# Fitting a minibinder to a bacterial antirestriction protein

A phenylalanine sits on one helix of this bacterial antirestriction protein, a large aromatic ring with an isoleucine next door and charged residues close by.

The target sequence: MTQATNTEMPLICSSVNDADRINILPRYAGRHFIQLESLIYNVMGEYSKDYDGGFWIMWELSNGAFYMAPGDKTETYPMSCAGNWYEGTMSADAAGIVACLVAFNRMAWHTREDRFTNLFYGLREWALEHPEAKEIFAAID

The starting design, an 80-residue minibinder: QRELALDFIRRELGGLPPDVLRYLRRLAGFPFSSEFPGSSFDADLYEEVFEEDGDDEEDRRELEAFRLFREFLEELEREQ

Modelled complex:
């Protein structure tokens, strides 16, 4: 507790301005940006049967990753993953993190590009510090 | 304004792949503040993204569509 080390450098998460939203996905996903966006929304619908669309907020992380999440922070989402038997309820932010982690992993597999592996692990670092980390990691296990 | 942008996409860009059209419609339909998306569009970034390989005909068409959409939004903004 009394020692801080360089390995504990704090991550900073910043919301993306409305004006810059059009640039975020090309910046992080390169030429695959349309495919990535579609996959994120499809994963959200796969994991949360009550999901019916809506506006998403985009976030940038100081470690070079990003994510997006449903914008209505008052909503919670029932989440289920048949592959690992997870069922639970998450905030909009946590559900977005799950959708992006799953999508980044699938994109890394499909494209073989390191950028998606780097996004996955960068977002995973943020997820470890999240108040709902236990639910997030249970859903993606 | 958003309705005009959605009409533009349907009329002028309708030959694009469905996922590209869906992406453009989301850009046009987002509940933005008072600013139009076109004014913040980073054209150099988009050119880099599409020009990386430089030989895919579909990528060239998509880049041209984003350029046309931006030009339309800029014209719409000027008419305000």
């Amino acid at each position: 507790m009394t020692q801080a080390t360089n390995t504990e450098m704090p991550l900073i998460c910043s919301s993306v301005n409305d004006a810059d939203r059009i640039n975020i996905l090309p910046r992080y996903a390169g030429r695959h940006f349309i495919q990535l966006e579609s996959l994120i929304y499809n994963v959200m619908g796969e994991y949360s049967k009550d999901y019916d669309g809506g506006f998403w907020i985009m976030w940038e992380l100081s470690n070079g990753a990003f994510y997006m999440a449903p914008g209505d922070k008052t909503e919670t989402y029932p989440m289920s993953c048949a592959g690992n038997w997870y069922e639970g309820t998450m905030s909009a932010d946590a559900a977005g993190i799950v959708a992006c982690l799953v999508a980044f992993n699938r994109m890394a597999w499909h494209t073989r590009e390191d950028r998606f592996t780097n996004l996955f692990y960068g977002l995973r670092e943020w997820a470890l510090e999240h108040p709902e980390a236990k639910e997030i990691f249970a859903a993606i296990d | 304004q958003r309705e005009l942008a959605l009409d533009f996409i349907r009329r002028e860009l309708g030959g694009l792949p469905p996922d590209v059209l869906r992406y453009l419609r989301r850009l046009a339909g987002f509940p933005f503040s008072s600013e139009f998306p076109g004014s913040s569009f980073d054209a150099d970034l988009y050119e880099e993204v599409f020009e990386e390989d430089g030989d895919d005909e579909e990528d060239r068409r998509e880049l041209e569509a984003f350029r046309l959409f931006r030009e339309f939004l800029e014209e719409l903004e000027r008419e305000q």

That ring is the target's Phe33. The starting binder has no reliably predicted position on the target. Every structure and binding effect here is computed, not measured.

## 1. Y23K, F30E, L68A

The predicted effect of Y23K, F30E and L68A is negative. Two aromatics on binder helix 2 become charged, and a leucine on helix 4 shrinks. Neither design docks convincingly, so contacts cannot explain the difference. The starting design stays.

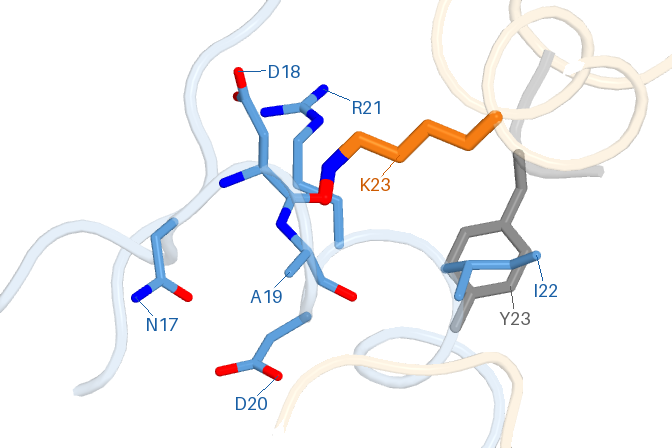
Y23K near target Arg21 and Ile22, with the old binder laid onto the new pose, the old side chain gray, the new one orange and target residues blue. Each close-up shows one of several predicted models, with close polar atoms joined by dashes; the text goes by what most predictions agree on, which may be fewer bonds.

## 2. P31L, S39A, S40T

With P31L, S39A and S40T, predicted affinity increases greatly, and a well-defined complex appears. Leu31 on binder helix 2 rests against target Ile22. In the following binder loop, Thr40 hydrogen-bonds to the backbone of target Ala19 and, through its own backbone, to target Asn23. Binder Ala39 only grazes the target.

Replacing proline may steady the helix while adding a hydrophobic contact, though no change is tested alone. All three carry forward.

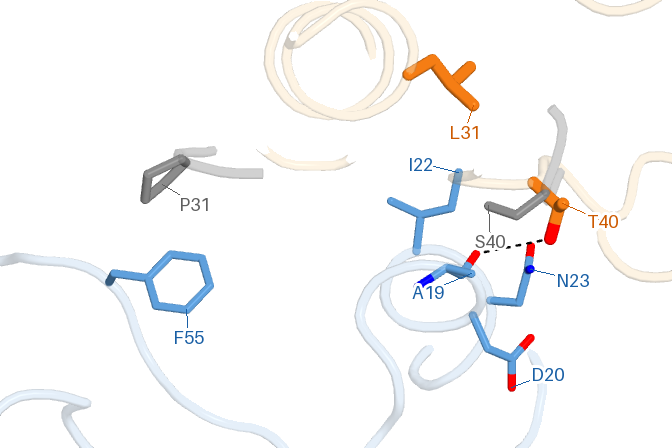
S40T and P31L with target Ala19, Ile22 and Asn23.

## 3. L27I, F30E, F50L

Together, L27I, F30E and F50L are predicted to improve binding. On binder helix 2, Glu30 keeps the phenylalanine's packing against target Arg21 and Ile22 and adds a salt bridge to that arginine, a plausible source of the gain. Binder Ile27 still meets target Ile22, while Leu50 on helix 3 keeps target Phe33 but lets go of Arg31. The binder's Phe36 also gains contact with target Arg21. This becomes the best design so far.

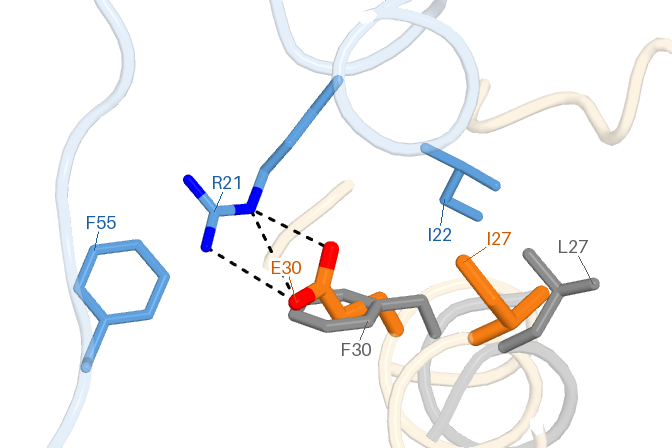
F30E and L27I with target Arg21, Ile22 and Phe55.

## 4. Y23K, E48R, R61A

The modelled interface deteriorates sharply with Y23K, E48R and R61A. Binder Tyr23 lies across target Phe33, Ile34 and Glu37. Lysine keeps the first two and hydrogen-bonds to the backbone of target Arg31, but the binder shifts, losing packing at target Arg21 and Ile22. Binder positions 48 and 61 make no lasting contact, so the missing ring is the likelier cause, although indirect effects are possible.

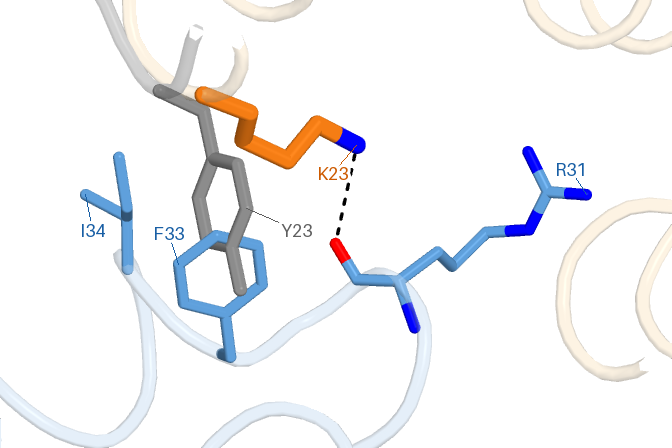
Y23K with target Arg31, Phe33 and Ile34, the old binder laid onto the new pose.

## 5. L4E, E35A, Y46Q

L4E, E35A and Y46Q are predicted to impair binding severely, leaving no dependable docking. Tyr46 on binder helix 3 normally sits against target Pro26 and Phe33 and hydrogen-bonds to the backbone of Ile22. Glutamine probably cannot do both jobs. Binder Glu35 is peripheral, and Leu4 has no steady contact, though a charge there could disturb the fold.

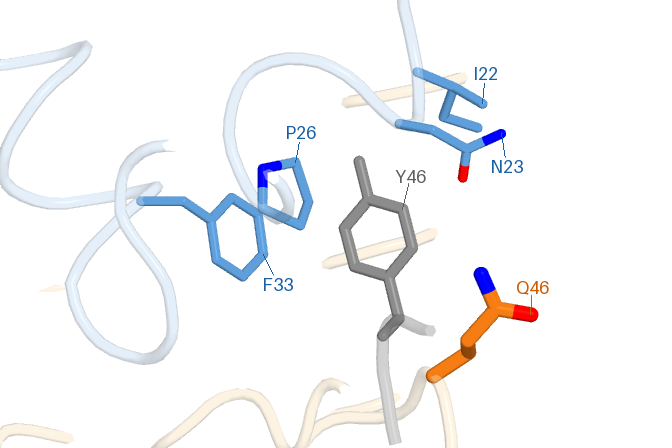
Y46Q with target Ile22, Pro26 and Phe33.

## 6. V20Y, E35D, A39I

Predicted affinity decreases with V20Y, E35D and A39I. Binder Tyr20 touches target Ile34 as valine does, and the shorter Asp35 loses a faint contact with target Asp18. In the binder loop, Ile39 reaches target Ile22, but binder Glu30 stops packing there and on target Arg21. The new contact may come at the expense of existing ones.

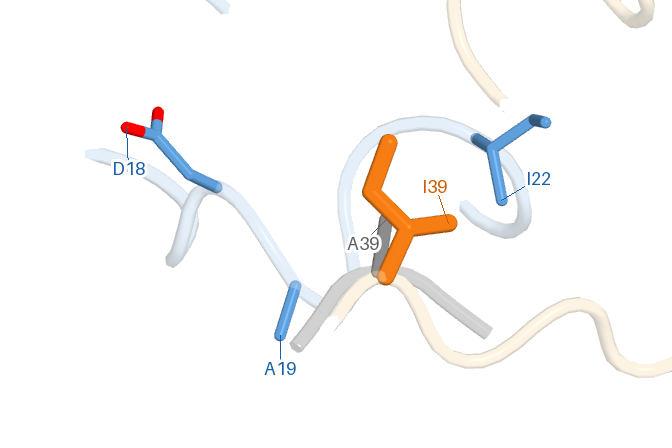
A39I with target Asp18, Ala19 and Ile22.

## 7. I27F, E30W, F66K

The design with I27F, E30W and F66K is expected to be a much weaker binder. Both new aromatics still touch target Ile22, but tryptophan cannot form the salt bridge to target Arg21. On binder helix 4, Lys66 gives up the phenylalanine's packing against target Phe33 and Ile34. Either loss could contribute.

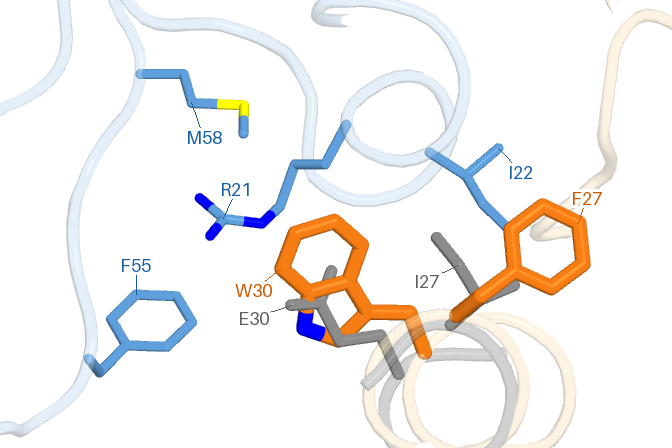
E30W and I27F with target Arg21, Ile22, Phe55 and Met58.

## 8. V20A, F36L, F66L

Predicted affinity is essentially unchanged by V20A, F36L and F66L. Binder Ala20 still reaches target Ile34, and Leu36 keeps the loop's contacts with target Asp18, Arg21 and Phe55. Binder Leu66 only brushes target Phe33, perhaps offset by a salt bridge from binder Asp59 to target Arg31. These smaller hydrophobic residues seem tolerated, but they are not carried forward.

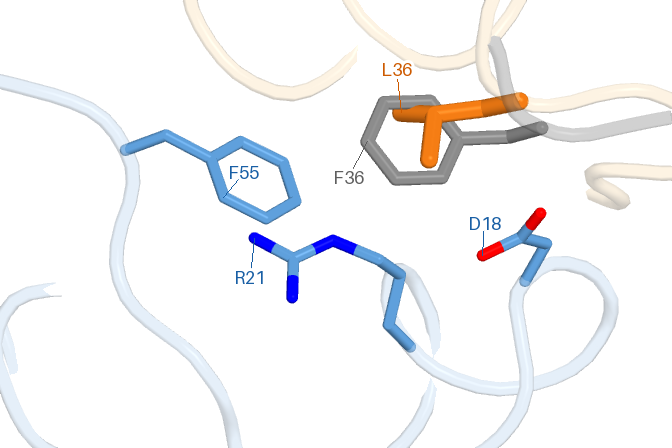
F36L with target Asp18, Arg21 and Phe55.

## 9. I27Y, L45H, E62I

I27Y, L45H and E62I have a strongly negative predicted effect, and the binder no longer settles into a clear position. Binder Ile27 and Leu45 normally cover target Ile22 and Pro26, respectively, while Glu62 skims target Phe33 and Ile34. More polar rings may suit the first two nonpolar spots poorly, but the changes cannot be separated.

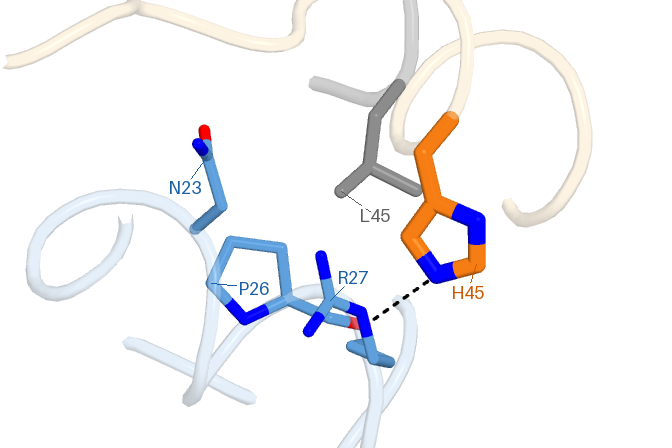
L45H with target Asn23, Pro26 and Arg27.

## 10. R26K, F36R, D42G

With R26K, F36R and D42G, predicted affinity decreases steeply, and no trustworthy complex forms. F36R puts a positive charge where the binder meets target Arg21, which may repel it. Glycine may loosen the loop where binder Asp42 holds target Asn23. Lysine keeps the charge of binder Arg26, though perhaps not its salt bridge to target Glu37.

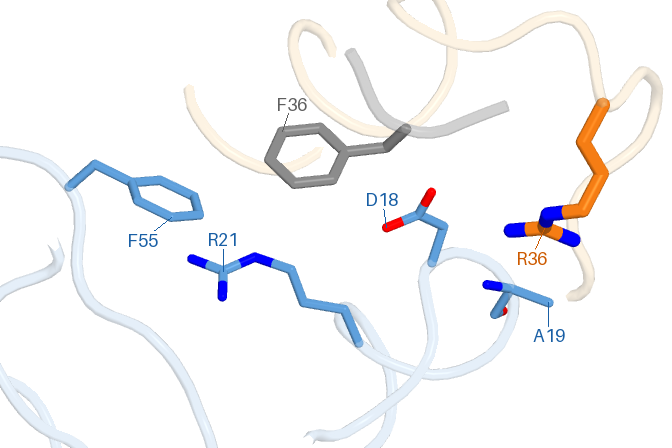
F36R laid onto the earlier design's pose, with target Asp18, Arg21 and Phe55.

## 11. F36L, Y46E, E52R

F36L, Y46E and E52R are predicted to impair binding greatly, again leaving the placement uncertain. Binder Leu36 is tolerated in design 8, which points toward the other changes. Glu46 swaps the binder's ring for a charge beside nonpolar target Pro26 and Phe33, and binder Arg52 brings a like charge near target Arg31.

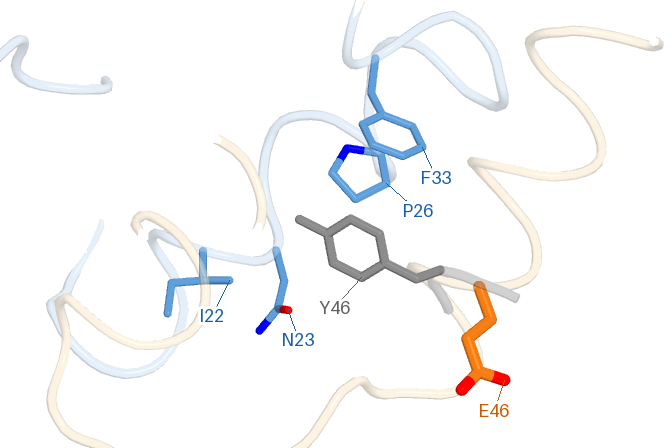
Y46E laid onto the earlier design's pose, with target Ile22, Pro26 and Phe33.

## 12. E35V, F36M, P37N

The modelled interface deteriorates badly under E35V, F36M and P37N, all in one binder loop. Met36 keeps target Asp18 but loses Arg21 and Phe55, and its two changed neighbors disengage. Binder helix 2 also sheds packing on target Arg21 and Ile22, suggesting that the loop helps seat it.

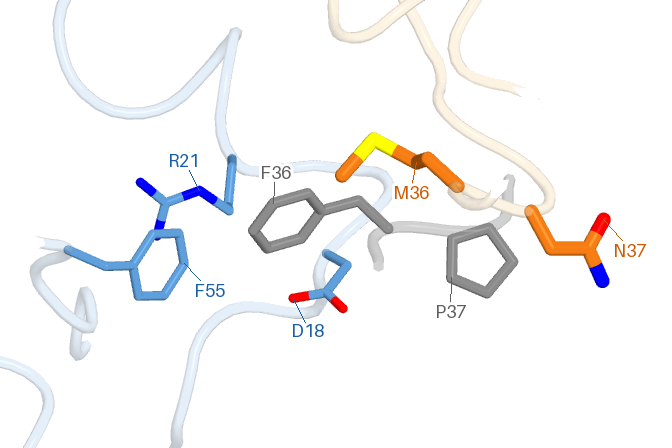
F36M and P37N with target Asp18, Arg21 and Phe55.

## 13. L31V, F36A, F66W

L31V, F36A and F66W are expected to give a weaker binder. Binder Val31 hardly reaches target Ile22, and Ala36 loses the phenylalanine's contacts with target Asp18, Arg21 and Phe55. Both appear too short. Binder Trp66, despite its size, keeps target Phe33 but loses Ile34.

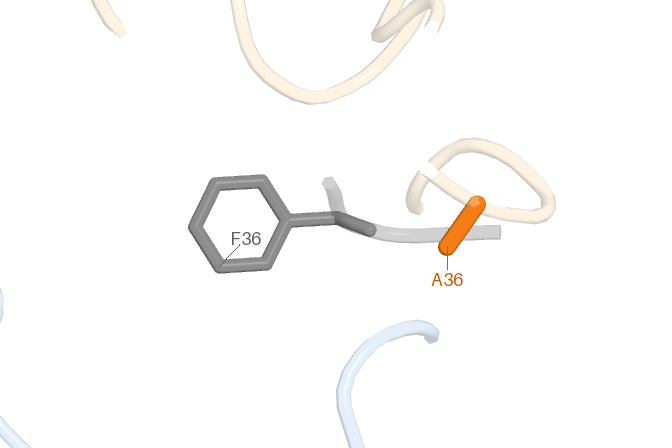
F36A, with the old binder laid onto the new pose and no target residue close enough to draw.

## 14. D19L, G38V, F66I

For D19L, G38V and F66I, the predicted effect is negative. On binder helix 2, position 19 trades target Ile34 for Ser38, while binder Ile66 loses target Phe33 and Ile34. Binder Val38 makes no steady contact and may restrict the loop, where Phe36 comes away from target Asp18 and Arg21.

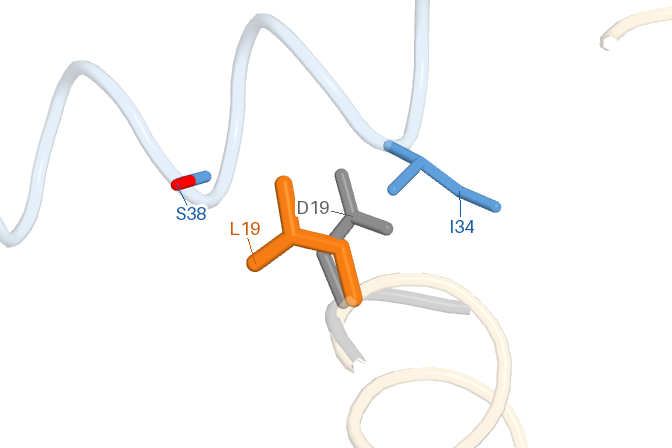
D19L with target Ile34 and Ser38.

## 15. P37N, G38Y, E62F

P37N, G38Y and E62F are predicted to impair binding. Phe62 on binder helix 4 presses against target Phe33 and Ile34, which glutamate only skims. However, the changed loop residues lose touch with target Asp18 and Ala19, and binder Glu30 loses its salt bridge to target Arg21. Those losses seem to outweigh the added packing.

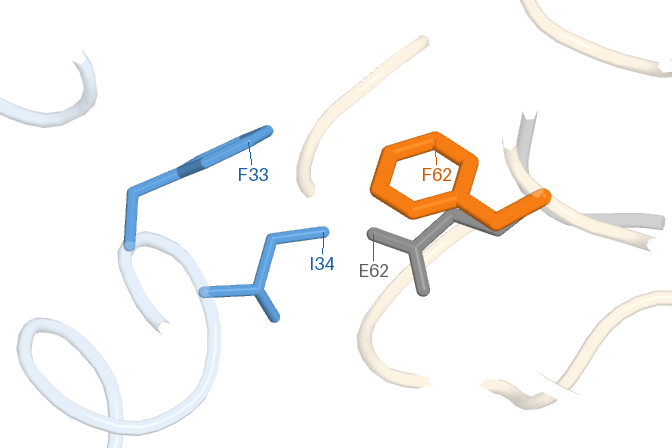
E62F with target Phe33 and Ile34.

## 16. E51D, G54P, E62I

The modelled interface improves with E51D, G54P and E62I. Binder Ile62 replaces a marginal charged contact with hydrophobic packing on target Ile34. Binder Asp51 and Pro54 have no steady target contact but may reshape the end of helix 3, where Glu52 now hydrogen-bonds to the backbone of target Arg31. E62I also appears in design 9, suggesting that its companions cause that decline. All three changes join the best design so far.

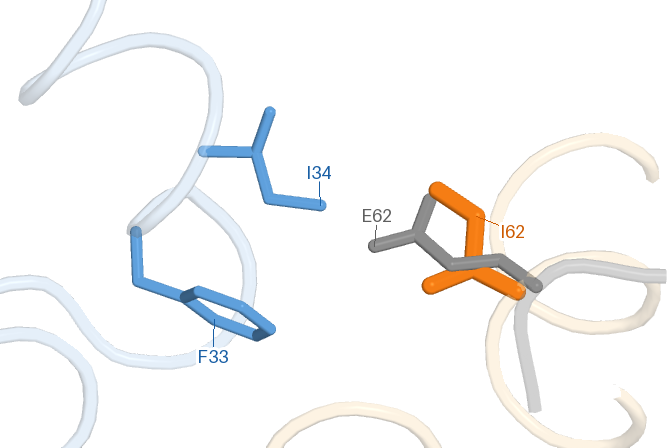
E62I with target Phe33 and Ile34.

## 17. Y23F, Y46D, D59L

Predicted affinity decreases sharply with Y23F, Y46D and D59L, and the docking becomes unreliable. Binder position 23 loses only a hydroxyl, while Leu59 cannot keep aspartate's salt bridge to target Arg31. The main suspect is binder Asp46, since every design replacing that tyrosine loses its defined position, though always alongside other changes.

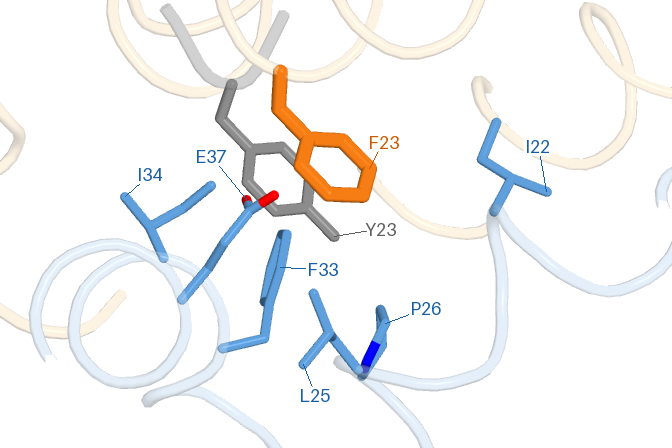
Y23F with target Leu25, Phe33, Ile34 and Glu37.

## What this target wants

Design 16 is the best overall and is expected to be a much stronger binder than the start. It combines the changes from designs 2, 3 and 16.

Its sequence: QRELALDFIRRELGGLPPDVLRYLRRIAGELFSSEFPGATFDADLYEEVLDEDPDDEEDRRILEAFRLFREFLEELEREQ

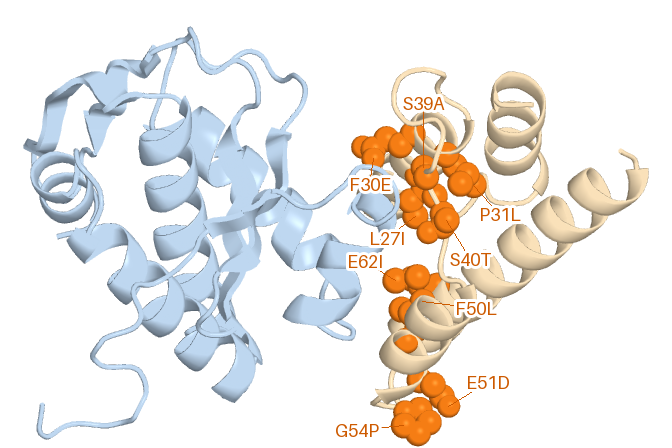
The final complex, with the target pale blue, the binder pale orange and side chains that differ from the start as orange spheres.

The predictions favor hydrophobic cover for target Ile22, Pro26, Phe33 and Ile34. The binder supplies it with tyrosines at 23 and 46, aliphatic residues at 27, 31, 45, 50 and 62, and phenylalanine at 66, where leucine seems tolerable. In the binder loop, they favor phenylalanine or leucine at 36, with Thr40 and Asp42 hydrogen-bonding to the target around Ala19 and Asn23.

Around that core, they favor complementary charges: binder Glu30 for target Arg21, binder Arg26 for target Glu37, binder Glu52 for target Arg115, and binder Asp53, Asp56 and Asp59 for target Arg31.

Because the changes come in groups, advice on single positions is an inference. With that caution, the predictions disfavor replacing binder Tyr46 with a polar or acidic residue, lysine at 23 or 66, arginine facing the target's arginines, and loop changes that cost Glu30 its contact with target Arg21.